Side-chain swaps in a minibinder against a Peptidase A2 domain-containing protein

The target was a Peptidase A2 domain-containing protein.

Target sequence: MAELSLTRARTIIRKTLTKGREEGFKPLSVVVLDTGGHVKAFEREDGASPGRFGIAQGKAYGAIMLGIGGRAQMARAEQQAYFFAAMNGVFGGKVVPVPGGVLVRDKRGTIIGAVGVTGDSSDNDVIAAVAGIEAVGLTPEE

Starting binder sequence: GREEQDRIWLEAAATLMRFKEAADASGSPEGARLFAEVHEADWLLFKAVDNPDTTEEEFQRRLRTFRRASRRFERWARQ

Structure prediction before any mutation:
């Protein structure tokens, strides 16, 4: 099973945060999860609310567990709210189904992890995550 | 139909979570690899349930793949 190294995960985080600063986004929190949904790395910028870890983690966790990005998750939750609630119950209530959870695929298309970003609008969180993932030559799925 | 596929997938997701717990607790590279196979099959099964254009034949094909991966995991877990 292909997986993200710690070094690569830390680079993704740095590049995500750099993009956010370049764009003038509010302070971000960025987590990288492995394919088992376990935290590989996490950073929270100064000024970000401490509660943002759980949100960032839940965005990435939903992406890993379901195999679809946060934007697709949100679409399903909007269309079938009680099915999605049942599904989230199976996952322990840990899924946060909004943009900002982004799958990381290698060049072969294999899911090798996920990035969760929170701190600005959900669309801006995705912009930052996509930039970080592309900076290491990997393919984001929103 | 669609409601039955949703229910079947929810059962598959519950199975996946039990296998994840067992694989994580084992610390075994083989357990992790076998779990990853179940997880990938479940991703594809969920995409079939999530796509309204999926035929019943395709859903059943993906369900069989999930069940085969699940049996491989279970055989490993019994050792």
């Amino acid at each position: 099973m292909a997986e993200l190294s710690l070094t690569r995960a830390r680079t993704i985080i740095r590049k995500t945060l750099t993009k956010g600063r370049e764009e003038g986004f509010k302070p971000l929190s960025v987590v990288v999860l492995d394919t088992g949904g376990h935290v590989k790395a996490f950073e929270r910028e100064d000024g970000a609310s401490p509660g943002r870890f759980g949100i960032a983690q839940g965005k990435a966790y939903g992406a890993i567990m379901l195999g679809i990005g946060g934007r697709a998750q949100m679409a399903r939750a909007e269309q079938q709210a009680y099915f999605f609630a049942a599904m989230n119950g199976v996952f322990g209530g840990k899924v946060v189904p909004v943009p900002g959870g982004v799958l990381v695929r290698d060049k072969r298309g294999t899911i090798i992890g996920a990035v969760g970003v929170t701190g600005d609008s959900s669309d801006n969180d995705v912009i930052a995550a996509v930039a970080g993932i592309e900076a290491v030559g990997l393919t984001p799925e929103e | 139909g669609r409601e039955e596929q949703d229910r079947i997938w929810l059962e598959a997701a519950a199975t996946l979570m039990r296998f994840k717990e067992a694989a994580d607790a084992s610390g075994s590279p083989e357990g992790a690899r076998l779990f990853a196979e179940v997880h990938e099959a479940d991703w594809l099964l969920f995409k079939a349930v999530d796509n309204p254009d999926t035929t019943e034949e395709e859903f059943q094909r993906r369900l069989r793949t999930f069940r085969r991966a699940s049996r491989r995991f279970e055989r490993w877990a019994r050792q």

Every structure and binding outcome below came from computation, and nothing was measured.

After the swap D6N, the binder showed a predicted gain in affinity over the starting design. In the binder's first helix, D6 had formed a salt bridge with target R76 and rested against target F83. The similarly sized N6 kept the F83 contact and met R76 with a hydrogen bond instead. Since binder D50 already paired with that arginine, a second negative charge may have been unnecessary. This mutant became the template, the best design so far and the base for further swaps.

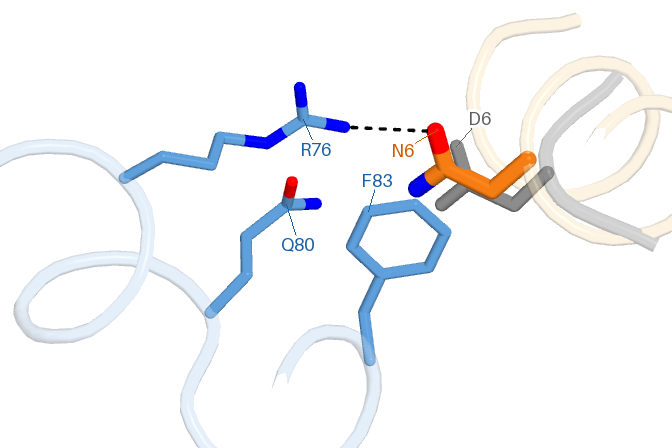
D6N is shown with target R76, Q80 and F83, the old side chain in gray, the new one in orange and target residues in blue. Here and below, any dashes link polar atoms that lie close in one sampled model; the description keeps to bonds found in a majority of the models.

The complex bearing W9F was predicted to be far looser than the template's. Binder W9, also in the first helix, had lain against a hydrophobic patch of target L66, F83, M87 and F91. The mutant could not be placed reliably on the target, so its contacts were unknown, but the smaller ring may have covered too little of that patch. W9 stayed.

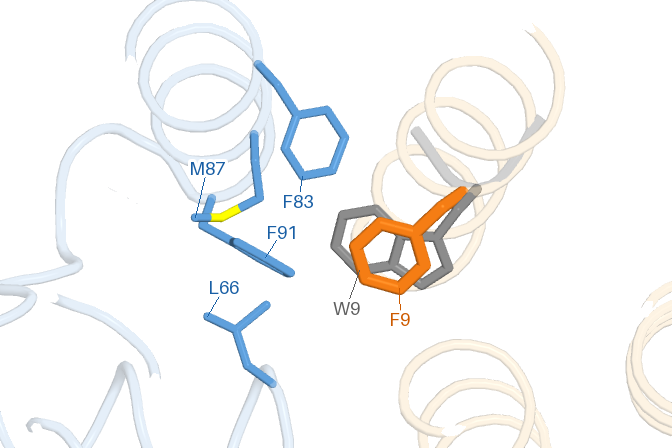
W9F is laid onto the template's pose beside target L66, F83, M87 and F91.

Modeling suggested that, upon N6Y, the binder lost affinity. The tyrosine leaned on target Q80 and F83 but gave up the asparagine's hydrogen bond to target R76. Extra surface contact apparently did not make up for a polar link to the arginine, and the template kept N6.

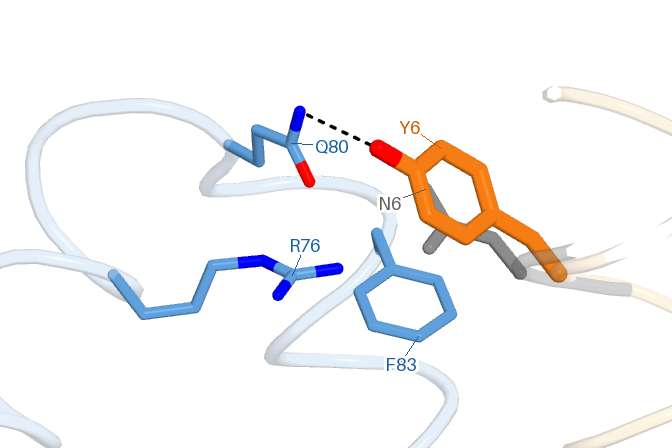
N6Y is shown with target R76, Q80 and F83.

As for the mutant combining W9Y, H39R and N51D, it was predicted to bind about as well as the template. Binder Y9 still touched target F83 and M87 but no longer L66 or F91. In the second helix, R39 kept the histidine's contacts with target M65 and lost those with I64, while binder loop position 51 made no lasting contact either way.

Elsewhere, binder R2 and N6 reached target Q80 and binder A13 met target F91, although binder K20 left target M65. These gains may have offset the losses, but no swap could be judged separately, and none was kept.

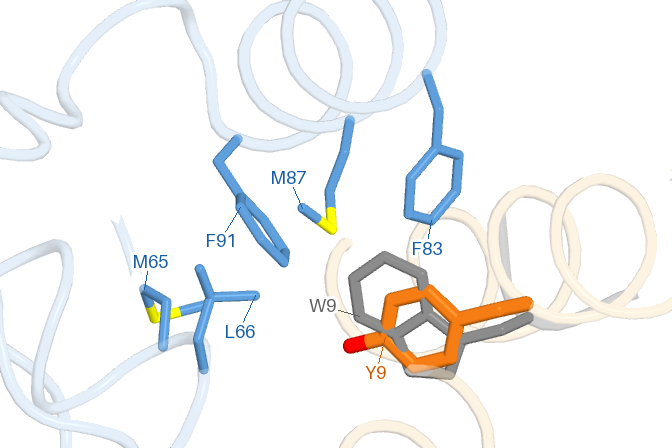
W9Y is shown with target M65, L66, F83, M87 and F91.

The prediction for K47Y placed it above the template. In the binder's second helix, K47 had touched target I68 and formed a salt bridge with target E141, but it also sat near the positive target R105. Y47 lay against target G67 and I68 and hydrogen-bonded to the G67 backbone. A neutral ring seemed to suit this spot of mixed charge, even though binder H39 lost a bond to the target M65 backbone. The swap was carried forward.

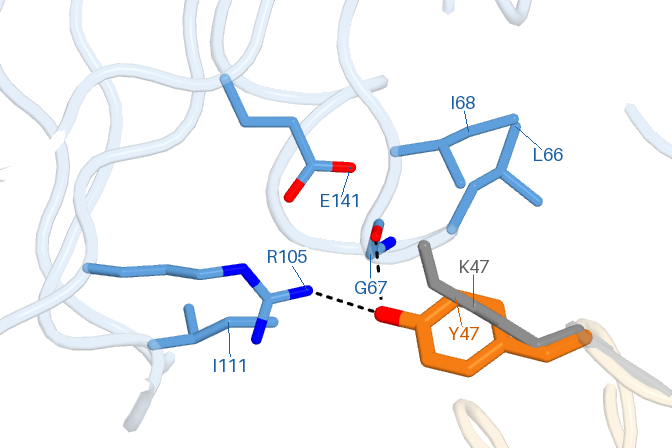
K47Y is shown with target G67, I68, R105 and E141.

After A36S, the binder's computed affinity was on a par with the template's. Alanine and serine both touched target M1 from the second helix, and binder M17 picked up a contact with target V90. The added hydroxyl appeared to be tolerated without helping, so the template retained A36.

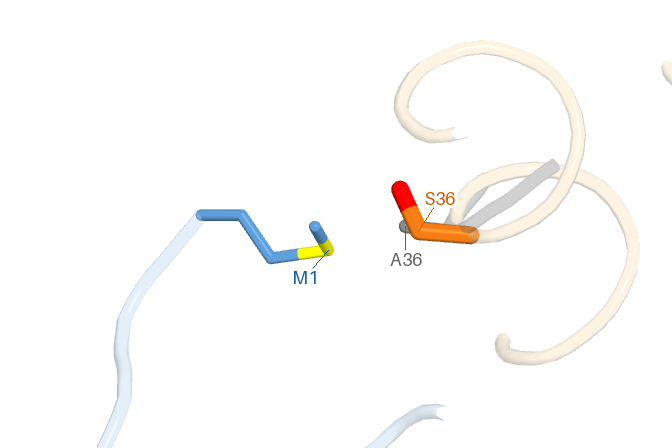
A36S is shown beside target M1.

With D50Y, the complex was expected to be much looser than with the template. Binder D50, at the end of the second helix, had formed a salt bridge with target R76. No dependable arrangement emerged for the mutant. A bulky ring was plausibly a poor substitute for a short polar partner of the arginine, and the swap was dropped.

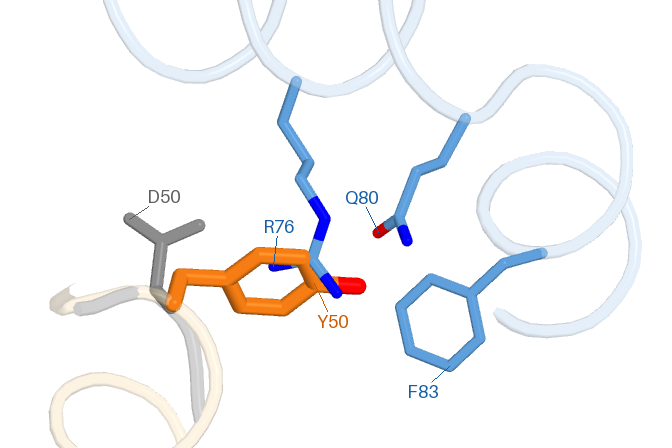
D50Y is laid onto the template's pose near target R76, Q80 and F83.

Modeling indicated that A36D and Y47R together cost the binder a great deal of affinity. Binder A36 had touched target M1, and binder Y47 had engaged target G67 and I68, but the mutant's placement was too uncertain to compare. An acid beside methionine or an arginine near target R105 could each have been unfavorable. Neither swap was adopted.

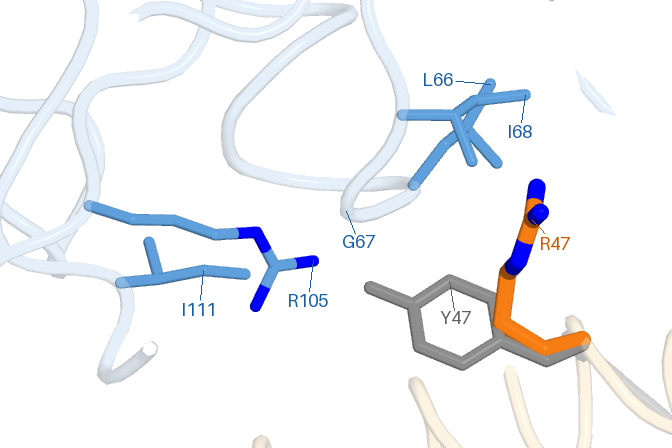
Y47R is laid onto the template's pose near target G67, I68 and R105.

The mutant carrying H39R, W43Q and Y47R was predicted to bind worse than the template. Binder R39 shifted from target I64 and M65 to T35. Binder Q43 preserved the tryptophan's hydrogen bond to the target I64 backbone and its contact with G67, but lost target M65, L66 and I111. Binder R47 kept the bond to the target G67 backbone and paired with target E141, while sitting near the like-charged R105. Losing the broad tryptophan ring was one possible cause among these changes. The template stood.

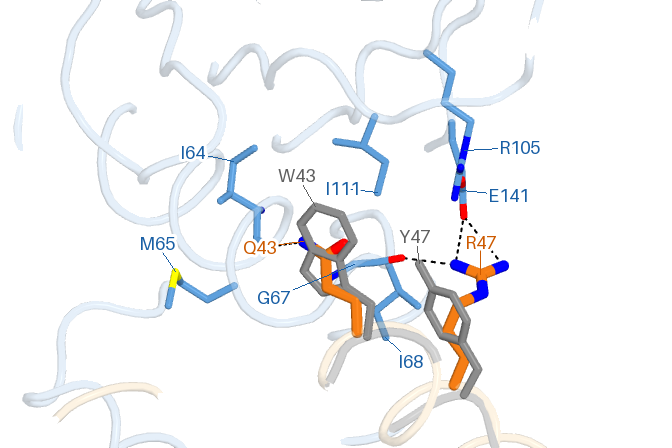
W43Q and Y47R are shown with target I64, G67, I68, R105, I111 and E141.

Computation ranked the pair F46V and Y47K above the template. In the binder's second helix, F46 had pressed against target L66 and I68, which V46 only grazed. The restored K47 left target G67 and I68 and regained its salt bridge with target E141, again near R105.

Those local contacts did not readily explain the gain, but others shifted too. Binder N6 bonded to target Q80, binder W9 reached target R76, and binder A13 met target M87. Meanwhile binder W9, L10 and H39 stopped leaning on target F91, F83 and I64, respectively. The helices may have settled differently around the smaller valine. Both swaps entered the template.

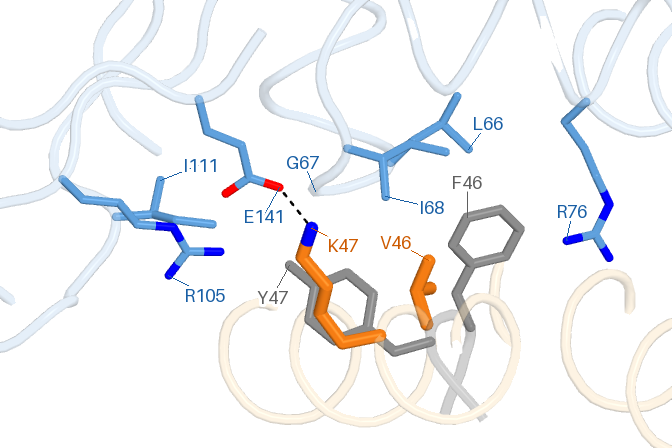
F46V and Y47K are shown with target L66, I68, R105 and E141.

After L16R and W43Y, the binder showed a large predicted loss in affinity. In the first helix, L16 had only brushed target M65, whereas R16 bonded to its backbone and touched both M65 and target F91. Binder Y43 kept the bond to the target I64 backbone and gained L66, but no longer lay against target M1, T35 or I64. Binder W9 also lost target L66, and binder K20 lost its bond to target H38. A charge among hydrophobic residues, the smaller ring, or both may have been responsible. The pair was discarded.

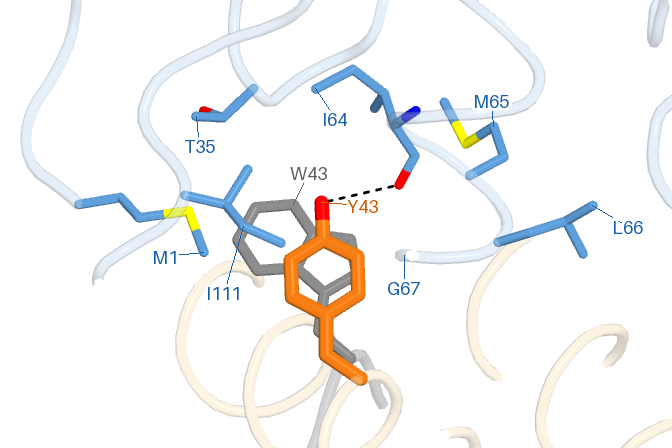
W43Y is shown with target M1, T35, I64, L66, G67 and I111.

The complex bearing L16V, A36V and H39N was modeled as far looser than the template's. Binder V16 remained at the fringe of target M65, and binder V36 still touched target M1. Binder N39 kept the histidine's hydrogen bond to the target T35 backbone but lost its bond to I64 and its contact with M65. That was the clearest structural change, though the valines could also have contributed. None was retained.

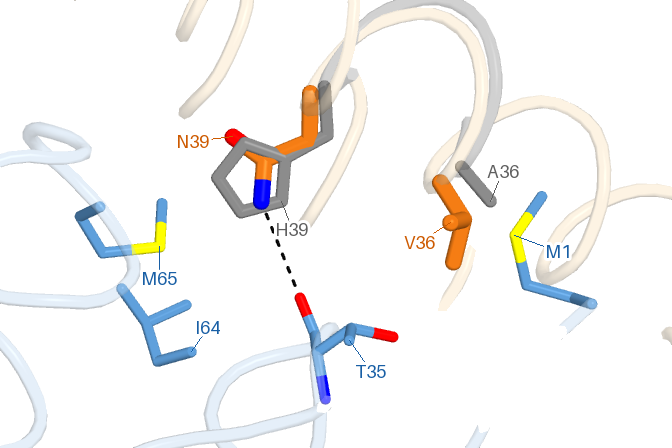
H39N and A36V are shown with target M1, T35, I64 and M65.

Modeling suggested that L16F alone sharply reduced affinity. Binder L16 had scarcely reached target M65, yet the larger phenylalanine left the mutant without a credible binding position. The ring may have crowded the interface or the binder's own helices, since a light contact need not mean spare room. L16 stayed.

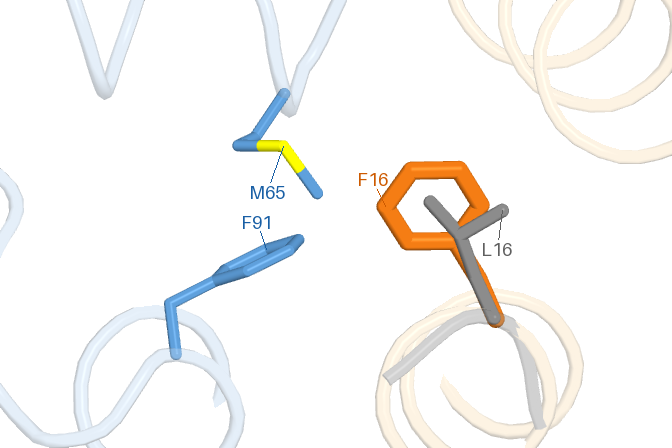
L16F is laid onto the template's pose beside target M65 and F91.

As for W9Y on its own, the mutant was predicted to bind far worse. Binder W9 had spanned target L66, R76, F83 and M87, and the tyrosine's contacts could not be established. The same swap had been tolerated alongside H39R and N51D, in a template that still had F46. The need for tryptophan's broad surface therefore seemed to depend on the rest of the binder. The template kept W9.

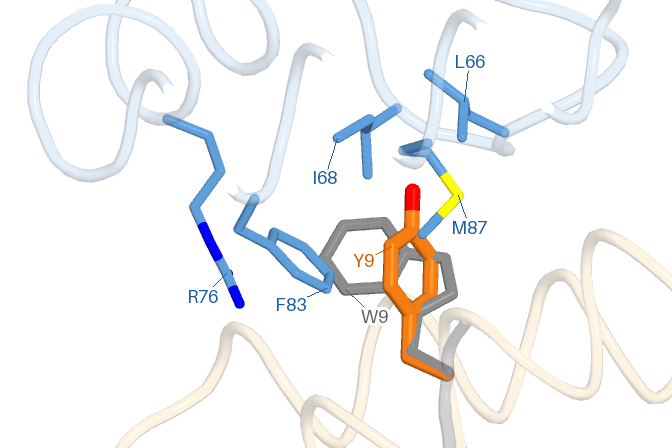
W9Y is laid onto the template's pose near target L66, R76, F83 and M87.

The prediction for A14L placed it level with the template. In the binder's first helix, A14 had hardly reached target V90. Leucine made fuller contact there, but binder L10 lost target A86. One hydrophobic contact was apparently traded for another, and the swap was not carried forward.

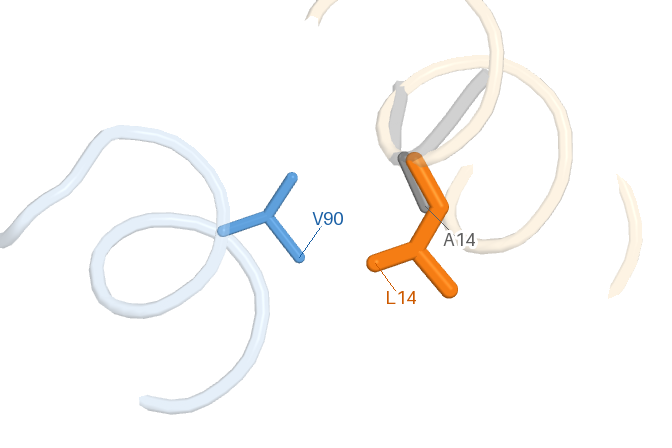
A14L is shown beside target V90.

After K20N, E40F and W43L, computed affinity fell far below the template's. Binder K20 had hydrogen-bonded to target H38 and the G36 backbone while resting on M65. Binder E40 had touched target M1, and binder W43 had covered target M1, T35, I64, G67 and I111. The mutant gave no trustworthy complex. Asparagine lacks lysine's reach and leucine cannot supply tryptophan's hydrogen bond, so several losses may have added up. All were set aside.

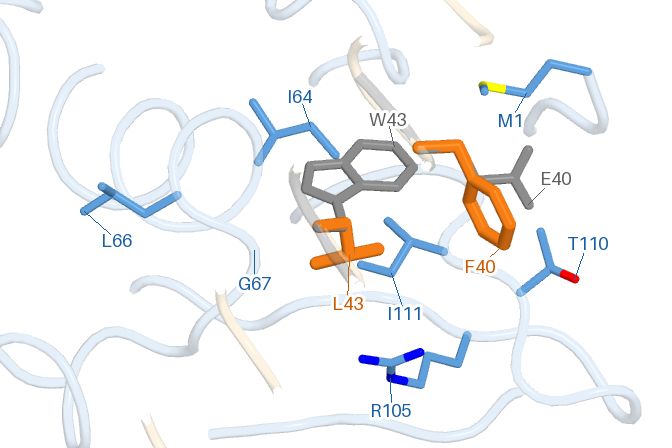
W43L and E40F are laid onto the template's pose near target M1, I64, G67 and I111.

With L10I and H39F, the complex was expected to be much looser. Binder L10 had sat against target A86 and M87, and binder H39 had bonded to the backbones of target T35 and I64. Where the mutant would sit was unclear. A phenylalanine side chain cannot make those bonds, although isoleucine's different branching might also have mattered. The template was unchanged.

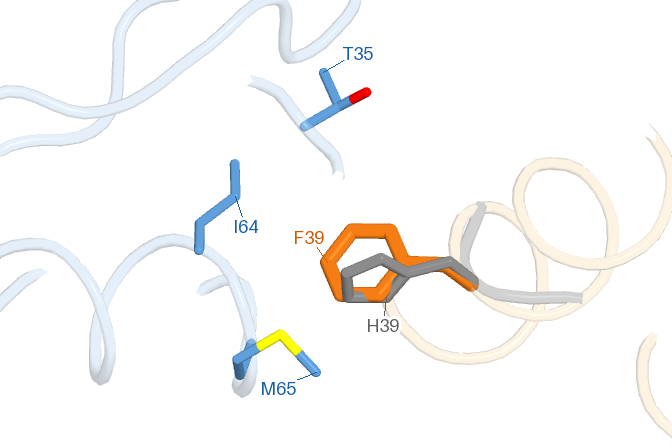
H39F is laid onto the template's pose beside target T35, I64 and M65.

Modeling indicated that, upon V46I, the binder lost much of its affinity. Binder V46 had skimmed target L66 and I68, whereas I46 skimmed only L66, and binder E40 parted from target M1. These modest changes did not explain so large an effect. V46 stayed.

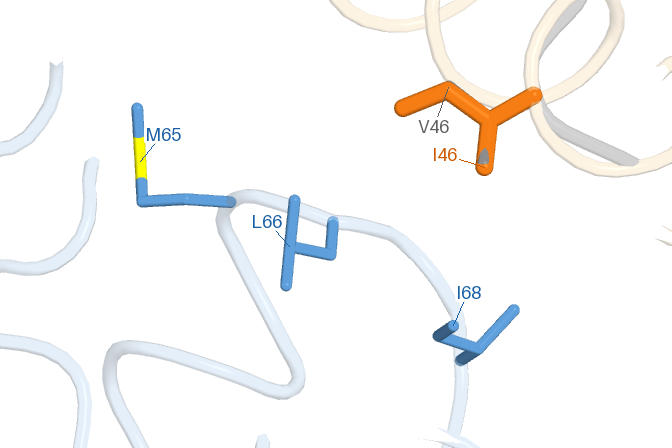
V46I is shown with target M65, L66 and I68.

The mutant combining N6D, A36S and D50N was predicted to bind better than the template. Binder D6 regained its salt bridge with target R76 while keeping the asparagine's contacts with Q80 and F83. Binder N50 replaced its own salt bridge to R76 with a hydrogen bond. Binder S36 still touched target M1, and binder K47 lost its pairing with target E141.

In effect, the negative charge facing R76 moved from the second helix to the first. Because A36S alone had made little difference in an earlier template, this exchange was a plausible source of the gain, though it was never tested separately. All three swaps were kept.

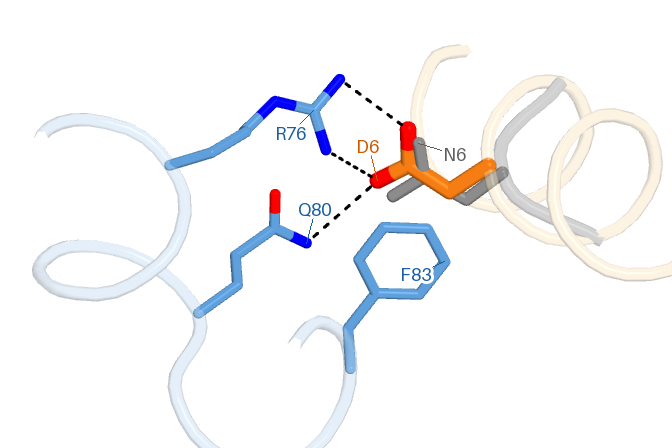
N6D is shown with target R76, Q80 and F83.

That mutant was the best design overall, with a confidently modeled interface and a predicted ranking far above the start. Positions 6 and 47 had returned to their original residues, leaving A36S, F46V and D50N as the net changes.

Final binder sequence: GREEQDRIWLEAAATLMRFKEAADASGSPEGARLFSEVHEADWLLVKAVNNPDTTEEEFQRRLRTFRRASRRFERWARQ

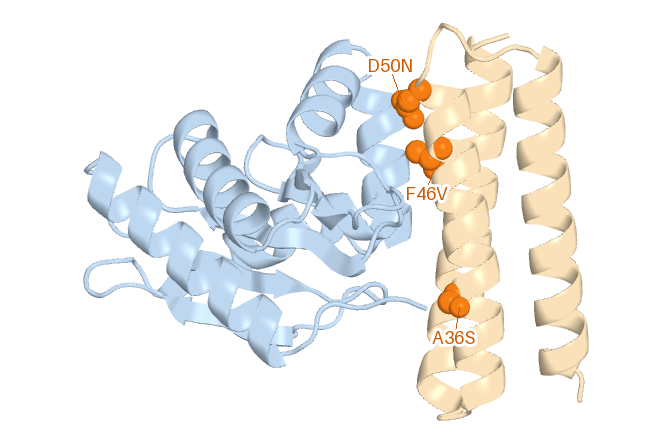
The whole final complex is shown with the target in pale blue, the binder in pale orange and the side chains that differ from the start as orange spheres.

Taken together, the predictions favored a binder with a tryptophan on each contacting helix. Binder W9 covered the target surface around L66, I68, F83 and M87, with binder L10, A13 and M17 extending the hydrophobic contact across target A86, V90 and F91. Binder W43 combined broad contact with a hydrogen bond to the target I64 backbone. Nearby, binder H39 and K20 supplied polar groups for the target backbone at T35, G36 and I64. Swaps at binder positions 20, 39 and 43 always came with others, so their individual importance remained an inference.

Around target R76, the predictions favored short polar side chains at binder positions 6 and 50, with an aspartate and an asparagine faring better than a pair of aspartates. Valine suited binder position 46 in the later templates, and alanine or serine suited position 36. Position 47 depended on context, with tyrosine preferred beside F46 and lysine serving well beside V46.

The predictions argued against tyrosine at binder positions 6 or 50, phenylalanine at 16, isoleucine at 46, a smaller ring at 9 as a lone swap, and combinations that removed W43. Even side chains that hardly met the target, such as L16 and V46, were best not enlarged.